Designing a minibinder against DMC1

This site on the meiotic recombination protein DMC1 from Dothideomycetes mixes greasy methionines and valines with many acidic side chains and several basic ones. A binder, here an 89-residue helical miniprotein, has to cover the nonpolar patches without leaving polar groups buried and unpaired. Every structure and effect on binding described here is computed by a structure prediction model, not measured.

Target sequence: MTSPSASAAGGFFRPSVLSPPPSSSTATSALPHPRSKPLKTGGNKESAFIRYVDERIRQIQRRFAKRGTGGTVTGDVKGYDNFADASKEVDQLVDVVWVSGTPSLQIAYLISLALLINDFMAGFSPMPKALFRILDKLDHAFASLLQGRDTETGEELPGFEGGRTVNATEKVRIYSMVQNARIQVVDVMAKYDPLAHAEENETESEMTEVMDTDVDEEFGLDDMEGAWDMQVAKVYDRTVVELGDSIGMRTENPLNANASAS

Starting binder: SEDDIKEFFQIMSEIYLNAVEAANKGNKEDYLKSLKTLKEVFEALYKKYKSEGLSDDELKRIKRIFRYFLALFKRLKIILNNNDDDDDD

Predicted starting complex, target first:
Amino acid sequence: MTSPSASAAGGFFRPSVLSPPPSSSTATSALPHPRSKPLKTGGNKESAFIRYVDERIRQIQRRFAKRGTGGTVTGDVKGYDNFADASKEVDQLVDVVWVSGTPSLQIAYLISLALLINDFMAGFSPMPKALFRILDKLDHAFASLLQGRDTETGEELPGFEGGRTVNATEKVRIYSMVQNARIQVVDVMAKYDPLAHAEENETESEMTEVMDTDVDEEFGLDDMEGAWDMQVAKVYDRTVVELGDSIGMRTENPLNANASAS
Amino acid sequence: SEDDIKEFFQIMSEIYLNAVEAANKGNKEDYLKSLKTLKEVFEALYKKYKSEGLSDDELKRIKRIFRYFLALFKRLKIILNNNDDDDDD
């Protein structure tokens, strides 16, 4: 985490930057309406924003590090009690970052915040409702950035008017974070779902069954019957689709791409 | 290693995305081809990882990821079948 050294600017902590705007009555989005113009590179508002978000992330990291201490306060920081409390603070910071309307800041900080959520998945007992809510919000944000428009409202995002797109380096970073998240969700929900956990203990017979089963009927007893199966399947699916199109892995012959590359 | 797990997940994910496209177009043949590919690639990669000495825990994760993608294909099949009902004429 590389933070520029900058003096605090008092006005950036006021509600106009940090408060989400009211939702439109005709189209609603989980993300607040951003500034109409990106923050000026090198400007005082950008520097103050960076210092504020960096400090908030450090605070979240300290509270995460102190999780599970039974609520004991050492110094002035209390550890998070559970995933929902921690993810709520990340959710609030996602709104702040989104309101900035500044693509370079949005992309960089949302990746950092998404990685915190991935860490929270490993560090807390599962809370599926809270987990899928924040992951859906992040998916909405990243898919919108990759399109250059809010996928829920259709409105063009600030900073994309001049043909700016998410560049190749940024896409690689997003993809790495997304794949890490999806693997983590599979691991976490396997432990949460007793049926999936029971099947985890089967080895050779599970593999043989998959190889021998007809396609049309094979999924009955082997499917993951949790209340959350659909939500697990949807984790970052909009973002992955946007990335797949833009990285070209699927354009020529996707079924043969991995085999022919060898 | 963790790189092997990530590699496996990415390969399965790409095959799944092909199946999503097929299901969205109502192309049952391409969906079934993608499902066959998923199973064949899993078998080949699982044998490769086992011969390379991945731990029992790593191989269990490989199987769990494969079952996750099978569940994803099952959901696509439900979608594909519903689209066939809309093509009734």

Each candidate is built on the best design so far and compared with it. Mutations are always in the binder, and DMC1 residues are marked as the target's.

Candidate 1 has serine in place of Asn18 and methionine in place of Lys74, which graze target Arg250 and Asp223, respectively. What happens to binding?

Prediction: The predicted effect is negative, and the model cannot place the binder reliably. Losing lysine's charge near an acidic loop may matter, but neither mutation is tested alone.

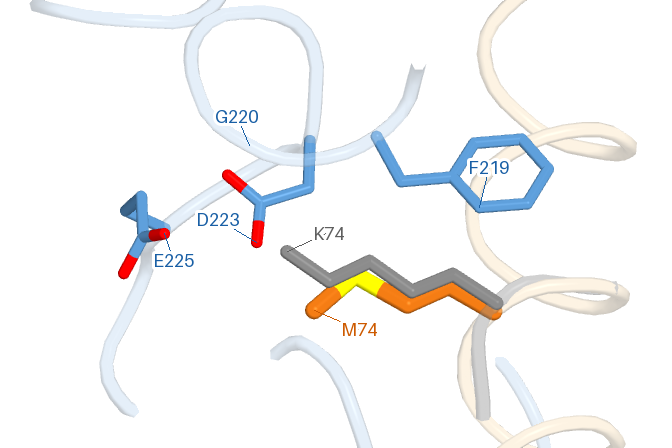
Methionine at 74 overlaid on the earlier pose near target Phe219 and Asp223, with the old side chain gray, the new orange and target residues blue. Here and below, any dashes link polar atoms that lie close in one sampled model; only those that persist from model to model count as bonds in the text.

Candidate 2 has valine in place of Lys6, a first-helix residue that brushes target Ile183. What is the effect?

Prediction: Predicted binding is weaker, with no dependable pose. So faint an original contact does not explain the loss.

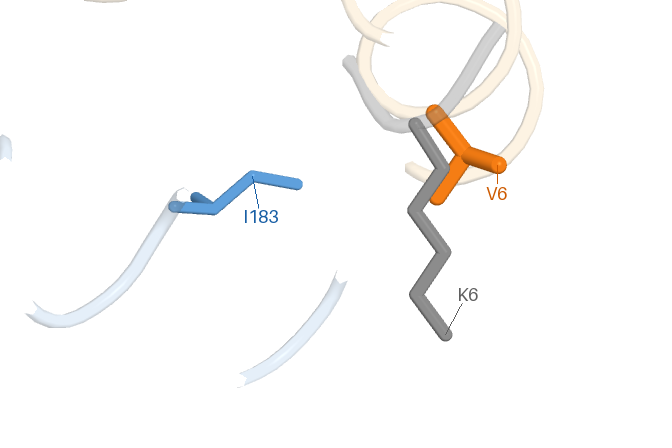
Valine at 6 overlaid on the earlier pose beside target Ile183.

Candidate 3 has arginine in place of Lys50, phenylalanine in place of Arg64 and methionine in place of Leu70. Lys50 pairs with target Glu204, Arg64 with target Glu200 while touching Ala190, and Leu70 rests on target Phe219. How does it fare?

Prediction: The predicted effect is negative, and the placement is uncertain. Phenylalanine cannot form Arg64's salt bridge, one possible cause among three.

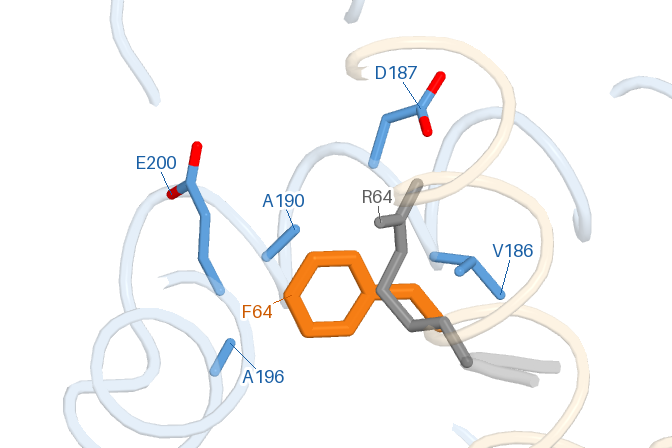
Phenylalanine at 64 with target Asp187, Ala190 and Glu200.

Candidate 4 has serine in place of Leu17, which lies against target Arg250. How does binding respond?

Prediction: Predicted binding weakens, and no trustworthy pose emerges. Serine probably offers too little nonpolar surface to replace leucine.

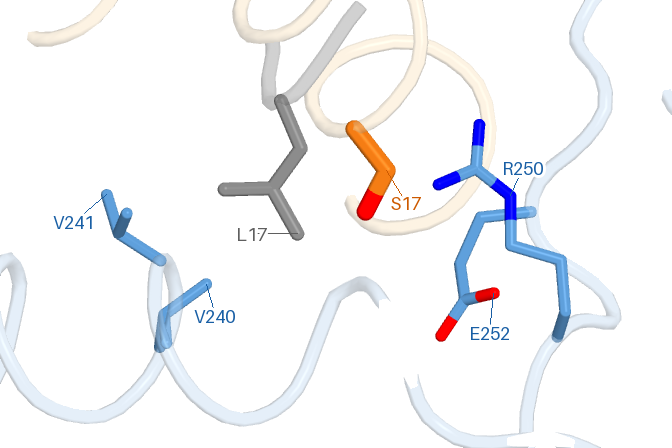
Serine at 17 with target Val240, Val241 and Arg250.

Candidate 5 has leucine in place of Ile5, at the edge of target Ile183. What follows?

Prediction: The predicted effect is negative, with the pose unresolved. The contacts offer no explanation, and the starting design remains the best so far.

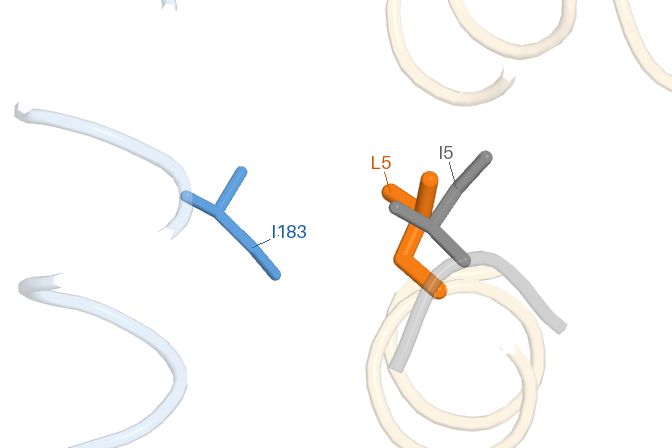
Leucine at 5 beside target Ile183.

Candidate 6 has leucine in place of Phe42, which meets target Met207 from the second helix, and lysine in place of Asp56, which has no steady partner. What is the result?

Prediction: Predicted binding is stronger, and both mutations are kept. Leu42 reaches target Met211 as well as Met207, perhaps fitting between them better than a rigid ring. Lys56 makes no lasting contact, though its charge could suit the acidic target, so the credit cannot be assigned.

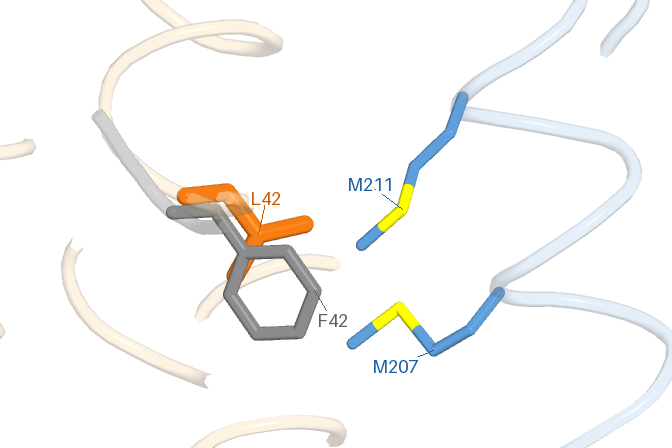
Leucine at 42 with target Met207 and Met211.

Candidate 7 has threonine in place of Ser13, a first-helix residue lightly touching target Tyr175, Gln179 and Arg182. What happens?

Prediction: The predicted effect is strongly positive, and the mutation is carried forward. Thr13 hydrogen-bonds to target Gln179 and Arg182. Its extra methyl group may hold the hydroxyl in a productive orientation. Elsewhere, binder Lys74 gains target Leu221, while binder Ile15 leaves target Pro254.

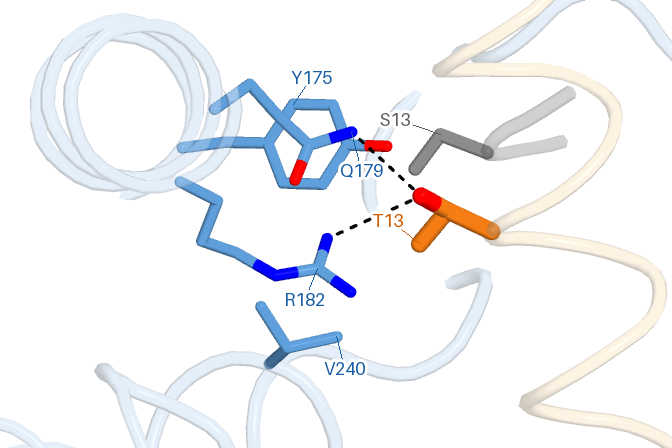
Threonine at 13 with target Tyr175, Gln179 and Arg182.

Candidate 8 has arginine in place of Tyr31, which skims target Leu221. How does it compare?

Prediction: Predicted binding is weaker. Arg31 finds no steady partner, and the binder shifts, losing contacts that include Leu42 with target Met211 and Lys50 with target Glu204. Tyrosine may help support the binder's geometry.

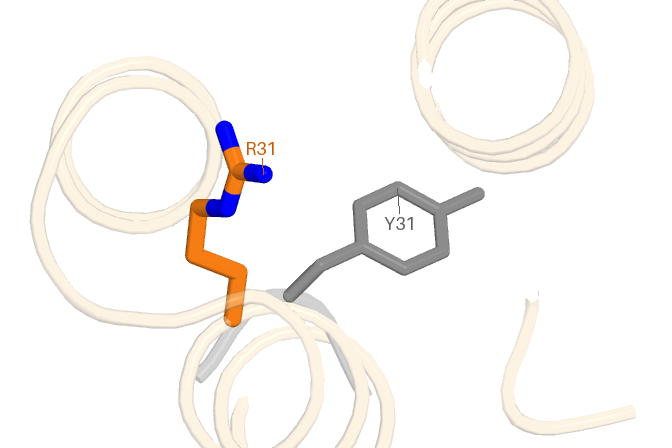
Arginine at 31, with the old binder overlaid on the new pose and no target residue close enough to draw.

Candidate 9 has leucine in place of Phe9, which covers target Gln179, Arg182 and Ile183, and isoleucine in place of Thr13, hydrogen-bonded to the first two. What is the effect?

Prediction: Predicted binding is much weaker, in a different pose. Leu9 now meets target Asp187, and Ile13 meets target Ile183. Isoleucine is branched like threonine but lacks its hydroxyl, a likely cause, although losing the ring may contribute.

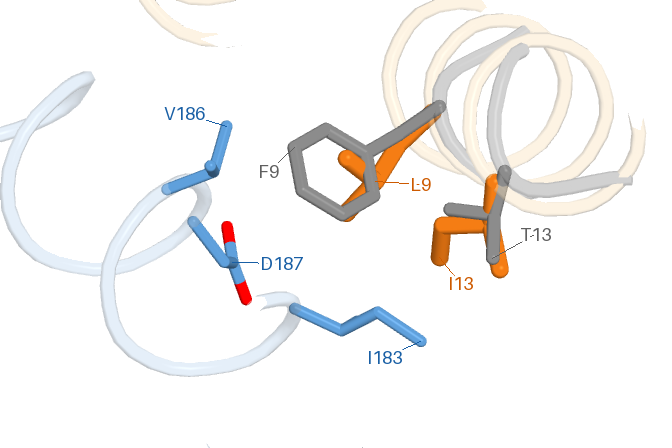
Leucine at 9 and isoleucine at 13 near target Ile183 and Asp187, with the old binder overlaid on the new pose.

Candidate 10 has methionine in place of Phe9, tyrosine in place of Leu35 and valine in place of Ile62. Phe9 covers target Gln179, Arg182 and Ile183, while Leu35 and Ile62 graze target Val215 and Met207, respectively. What follows?

Prediction: Predicted binding is about the same, so none is kept. In a shifted pose, Met9 retains target Arg182 and Ile183, Tyr35 touches target Asp214 and Val215 and hydrogen-bonds to the Thr213 backbone, and Val62 loses contact. Gains and losses may cancel.

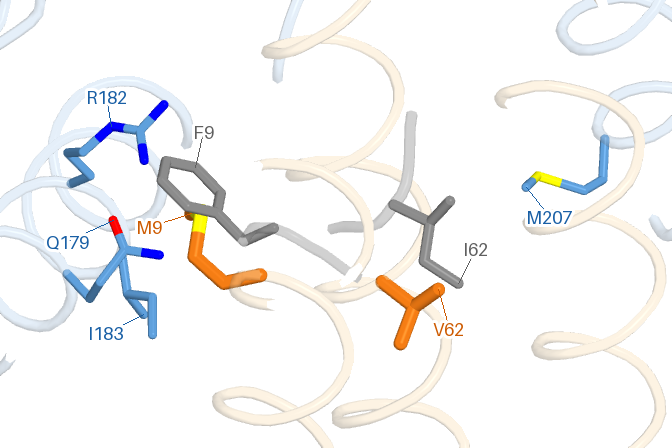
Methionine at 9 and valine at 62 with target Arg182, Ile183 and Met207.

Candidate 11 has leucine in place of Val20, tyrosine in place of Phe66 and glutamate in place of Leu72. These sit against target Val241, Val210 and Ala233, respectively. How does it fare?

Prediction: The predicted effect is strongly negative, and no reliable pose is found. Glutamate brings a charge to a nonpolar contact near target Asp237, a plausible penalty, but either larger side chain could also crowd the interface.

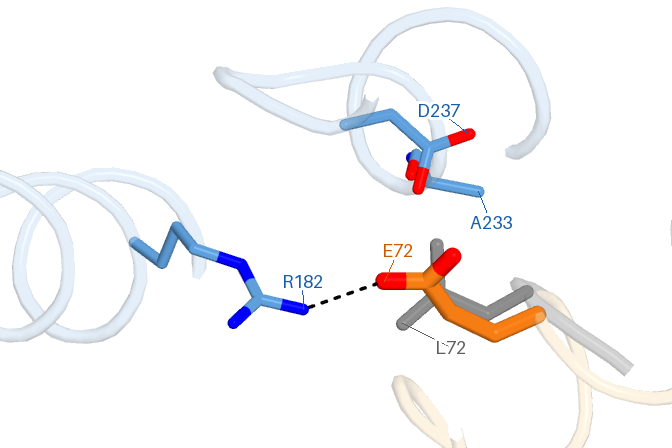
Glutamate at 72 with target Arg182, Ala233 and Asp237.

Candidate 12 has aspartate in place of Lys6, which brushes target Asn180 and Ile183, and methionine in place of Lys39, which hydrogen-bonds to the target's Met211 backbone and touches Asp212 and Val215. What is the result?

Prediction: Predicted binding falls sharply. The pose shifts, Asp6 only grazes target Ile183, and Met39 lies on target Val215 and Phe219 without the hydrogen bond. Losing that bond may hurt, as may removing two positive charges facing an acidic target.

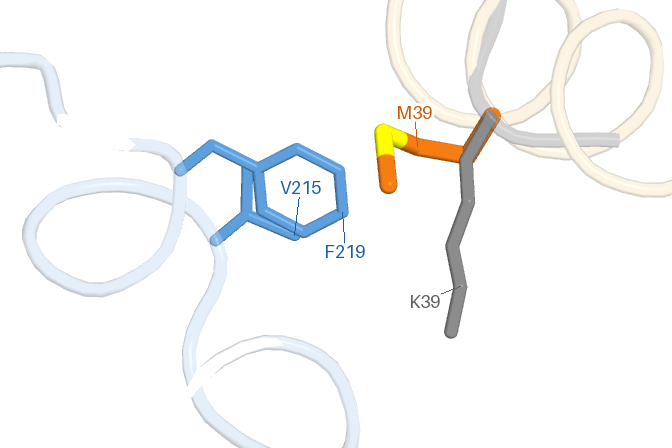
Methionine at 39 near target Val215 and Phe219, with the old binder overlaid on the new pose.

Candidate 13 has tryptophan in place of Leu35, lysine in place of Glu40 and alanine in place of Lys74. Leu35 skims target Val215, Glu40 has no steady partner, and Lys74 touches target Leu221 and hydrogen-bonds to its backbone. What happens?

Prediction: The predicted effect is neutral, and the set is dropped. The binder shifts, with Trp35 against target Val215, Ala74 against target Phe219 and Lys40 still unpartnered. New packing may offset the lost hydrogen bond.

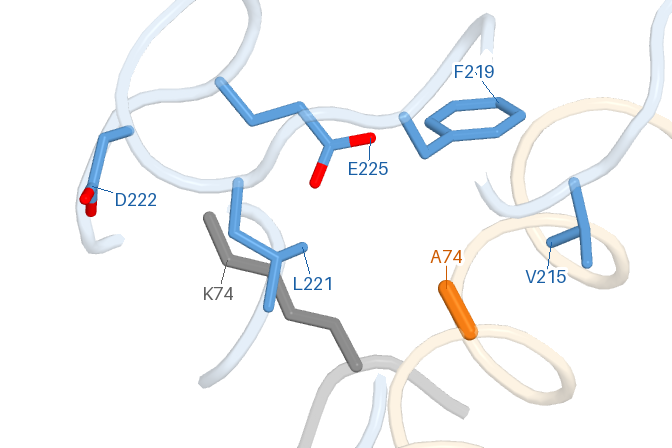
Alanine at 74 with target Phe219 and Leu221.

Candidate 14 has serine in place of Glu7, which lacks a steady partner, and leucine in place of Lys63, which pairs with target Glu206 and touches Met207. How does binding respond?

Prediction: Predicted binding hardly changes, and neither is adopted. Ser7 stays free, while Leu63 lies against target Glu206, Met207 and Val210, apparently trading a salt bridge for comparable packing.

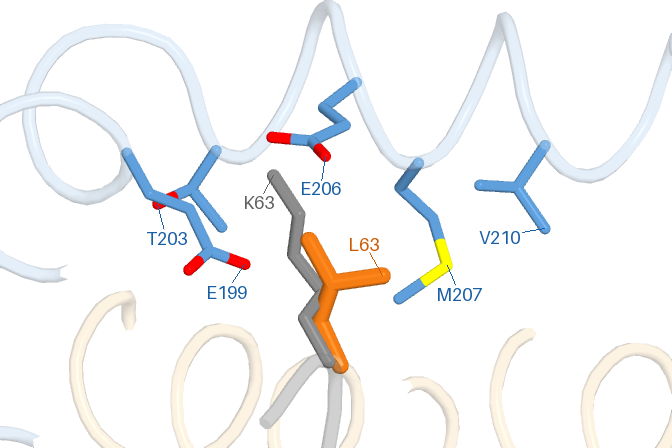
Leucine at 63 with target Glu206, Met207 and Val210.

Candidate 15 has phenylalanine in place of both Leu35 and Tyr68, and threonine in place of Ala71. Leu35 grazes target Val215, Tyr68 hydrogen-bonds to target Arg182 and covers Val186 and Val232, and Ala71 brushes target Asp229 and Ala233. What is the effect?

Prediction: The predicted effect is positive, and all three are kept. In a shifted pose, Phe35 meets target Val215 and Phe219, Phe68 gives up the hydrogen bond but adds target Ala233, and Thr71 rests on target Met230 and Ala233. Fuller nonpolar packing probably outweighs binder Arg75's approach to the like-charged target Lys234, though no mutation is isolated.

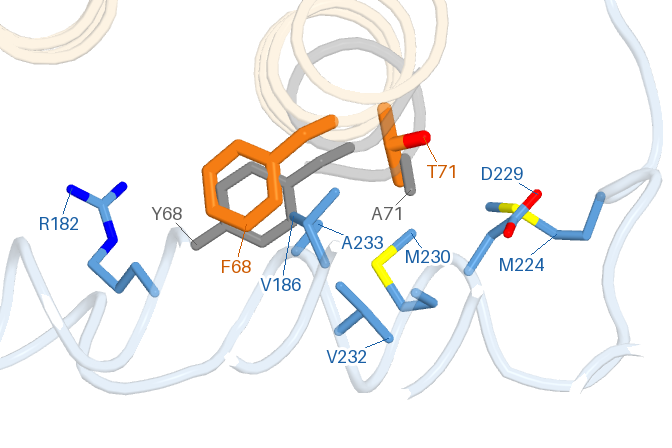
Phenylalanine at 68 and threonine at 71 with target Val186, Met230, Val232 and Ala233.

Candidate 16 has arginine in place of Lys28, which has no steady partner, and valine in place of Lys63, now paired with target Glu202 and touching Met207. How does it compare?

Prediction: Predicted binding stays level, so neither is retained. Arg28 pairs with target Asp216, and Val63 touches target Leu195, Glu206 and Met207. One salt bridge may simply replace another.

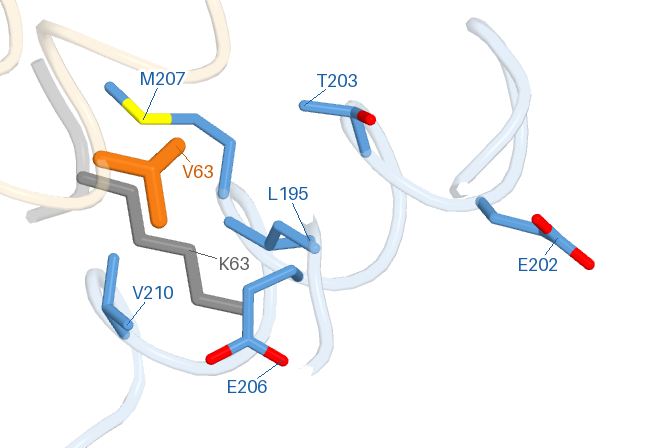
Valine at 63 with target Leu195, Glu206 and Met207.

Candidate 17 has arginine in place of Lys60, isoleucine in place of Leu70 and asparagine in place of Asp88. Lys60 lies against target Glu199, Leu70 skims target Phe219 and Leu221, and Asp88 has no steady contact. What follows?

Prediction: The predicted effect is negligible, and none is kept. Arg60 only brushes the target around Glu200, and Asn88 stays free. Ile70 settles on target Phe219 as binder Phe35 leaves it, possibly an even exchange.

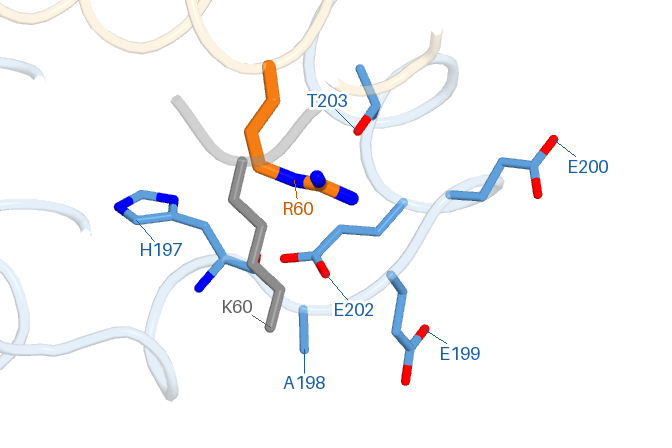
Arginine at 60 with target Glu199, Glu200 and Thr203.

The best design overall is candidate 15, carrying Thr13, Phe35, Leu42, Lys56, Phe68 and Thr71. Its predicted binding is far stronger than the starting design's, and its interface is modelled with confidence.

Final binder: SEDDIKEFFQIMTEIYLNAVEAANKGNKEDYLKSFKTLKEVLEALYKKYKSEGLSKDELKRIKRIFRFFLTLFKRLKIILNNNDDDDDD

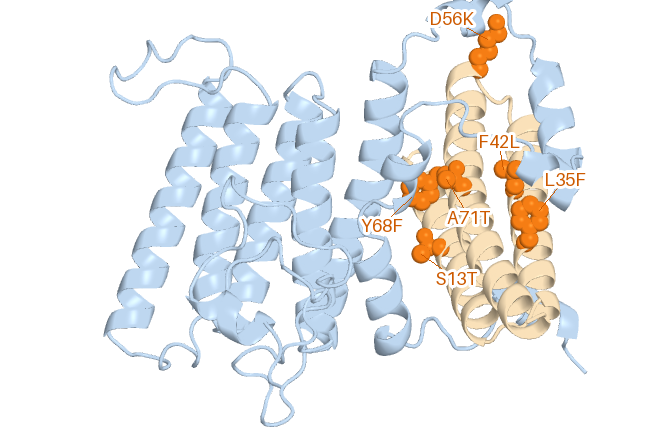
The final complex, with the target pale blue, the binder pale orange and side chains that differ from the start as orange spheres.

The predictions favor threonine at binder position 13, hydrogen-bonding to target Gln179 and Arg182, the only gain traced to a single mutation. Around it they favor nonpolar side chains: Phe9 on target Ile183, Leu17 and Val20 on target Val241, Phe35 on target Val215 and Phe219, Leu42 on target Met211, and Phe66 on target Val210. Binder Phe68, Thr71 and Leu72 cluster around target Ala233.

Basic residues complete the modelled interface, with binder Lys39 bonding to the target backbone and Arg61, Arg75 and Lys77 pairing with target Asp187, Asp237 and Asp216, respectively. Position 63 appears to accept either lysine or an aliphatic residue.

The predictions argue against serine at 17, arginine at 31, leucine at 5 and valine at 6. Less certainly, because these came with other mutations, they discourage removing the hydroxyl at 13, removing the charge at 39 or 64, and placing an acid at 6 or 72.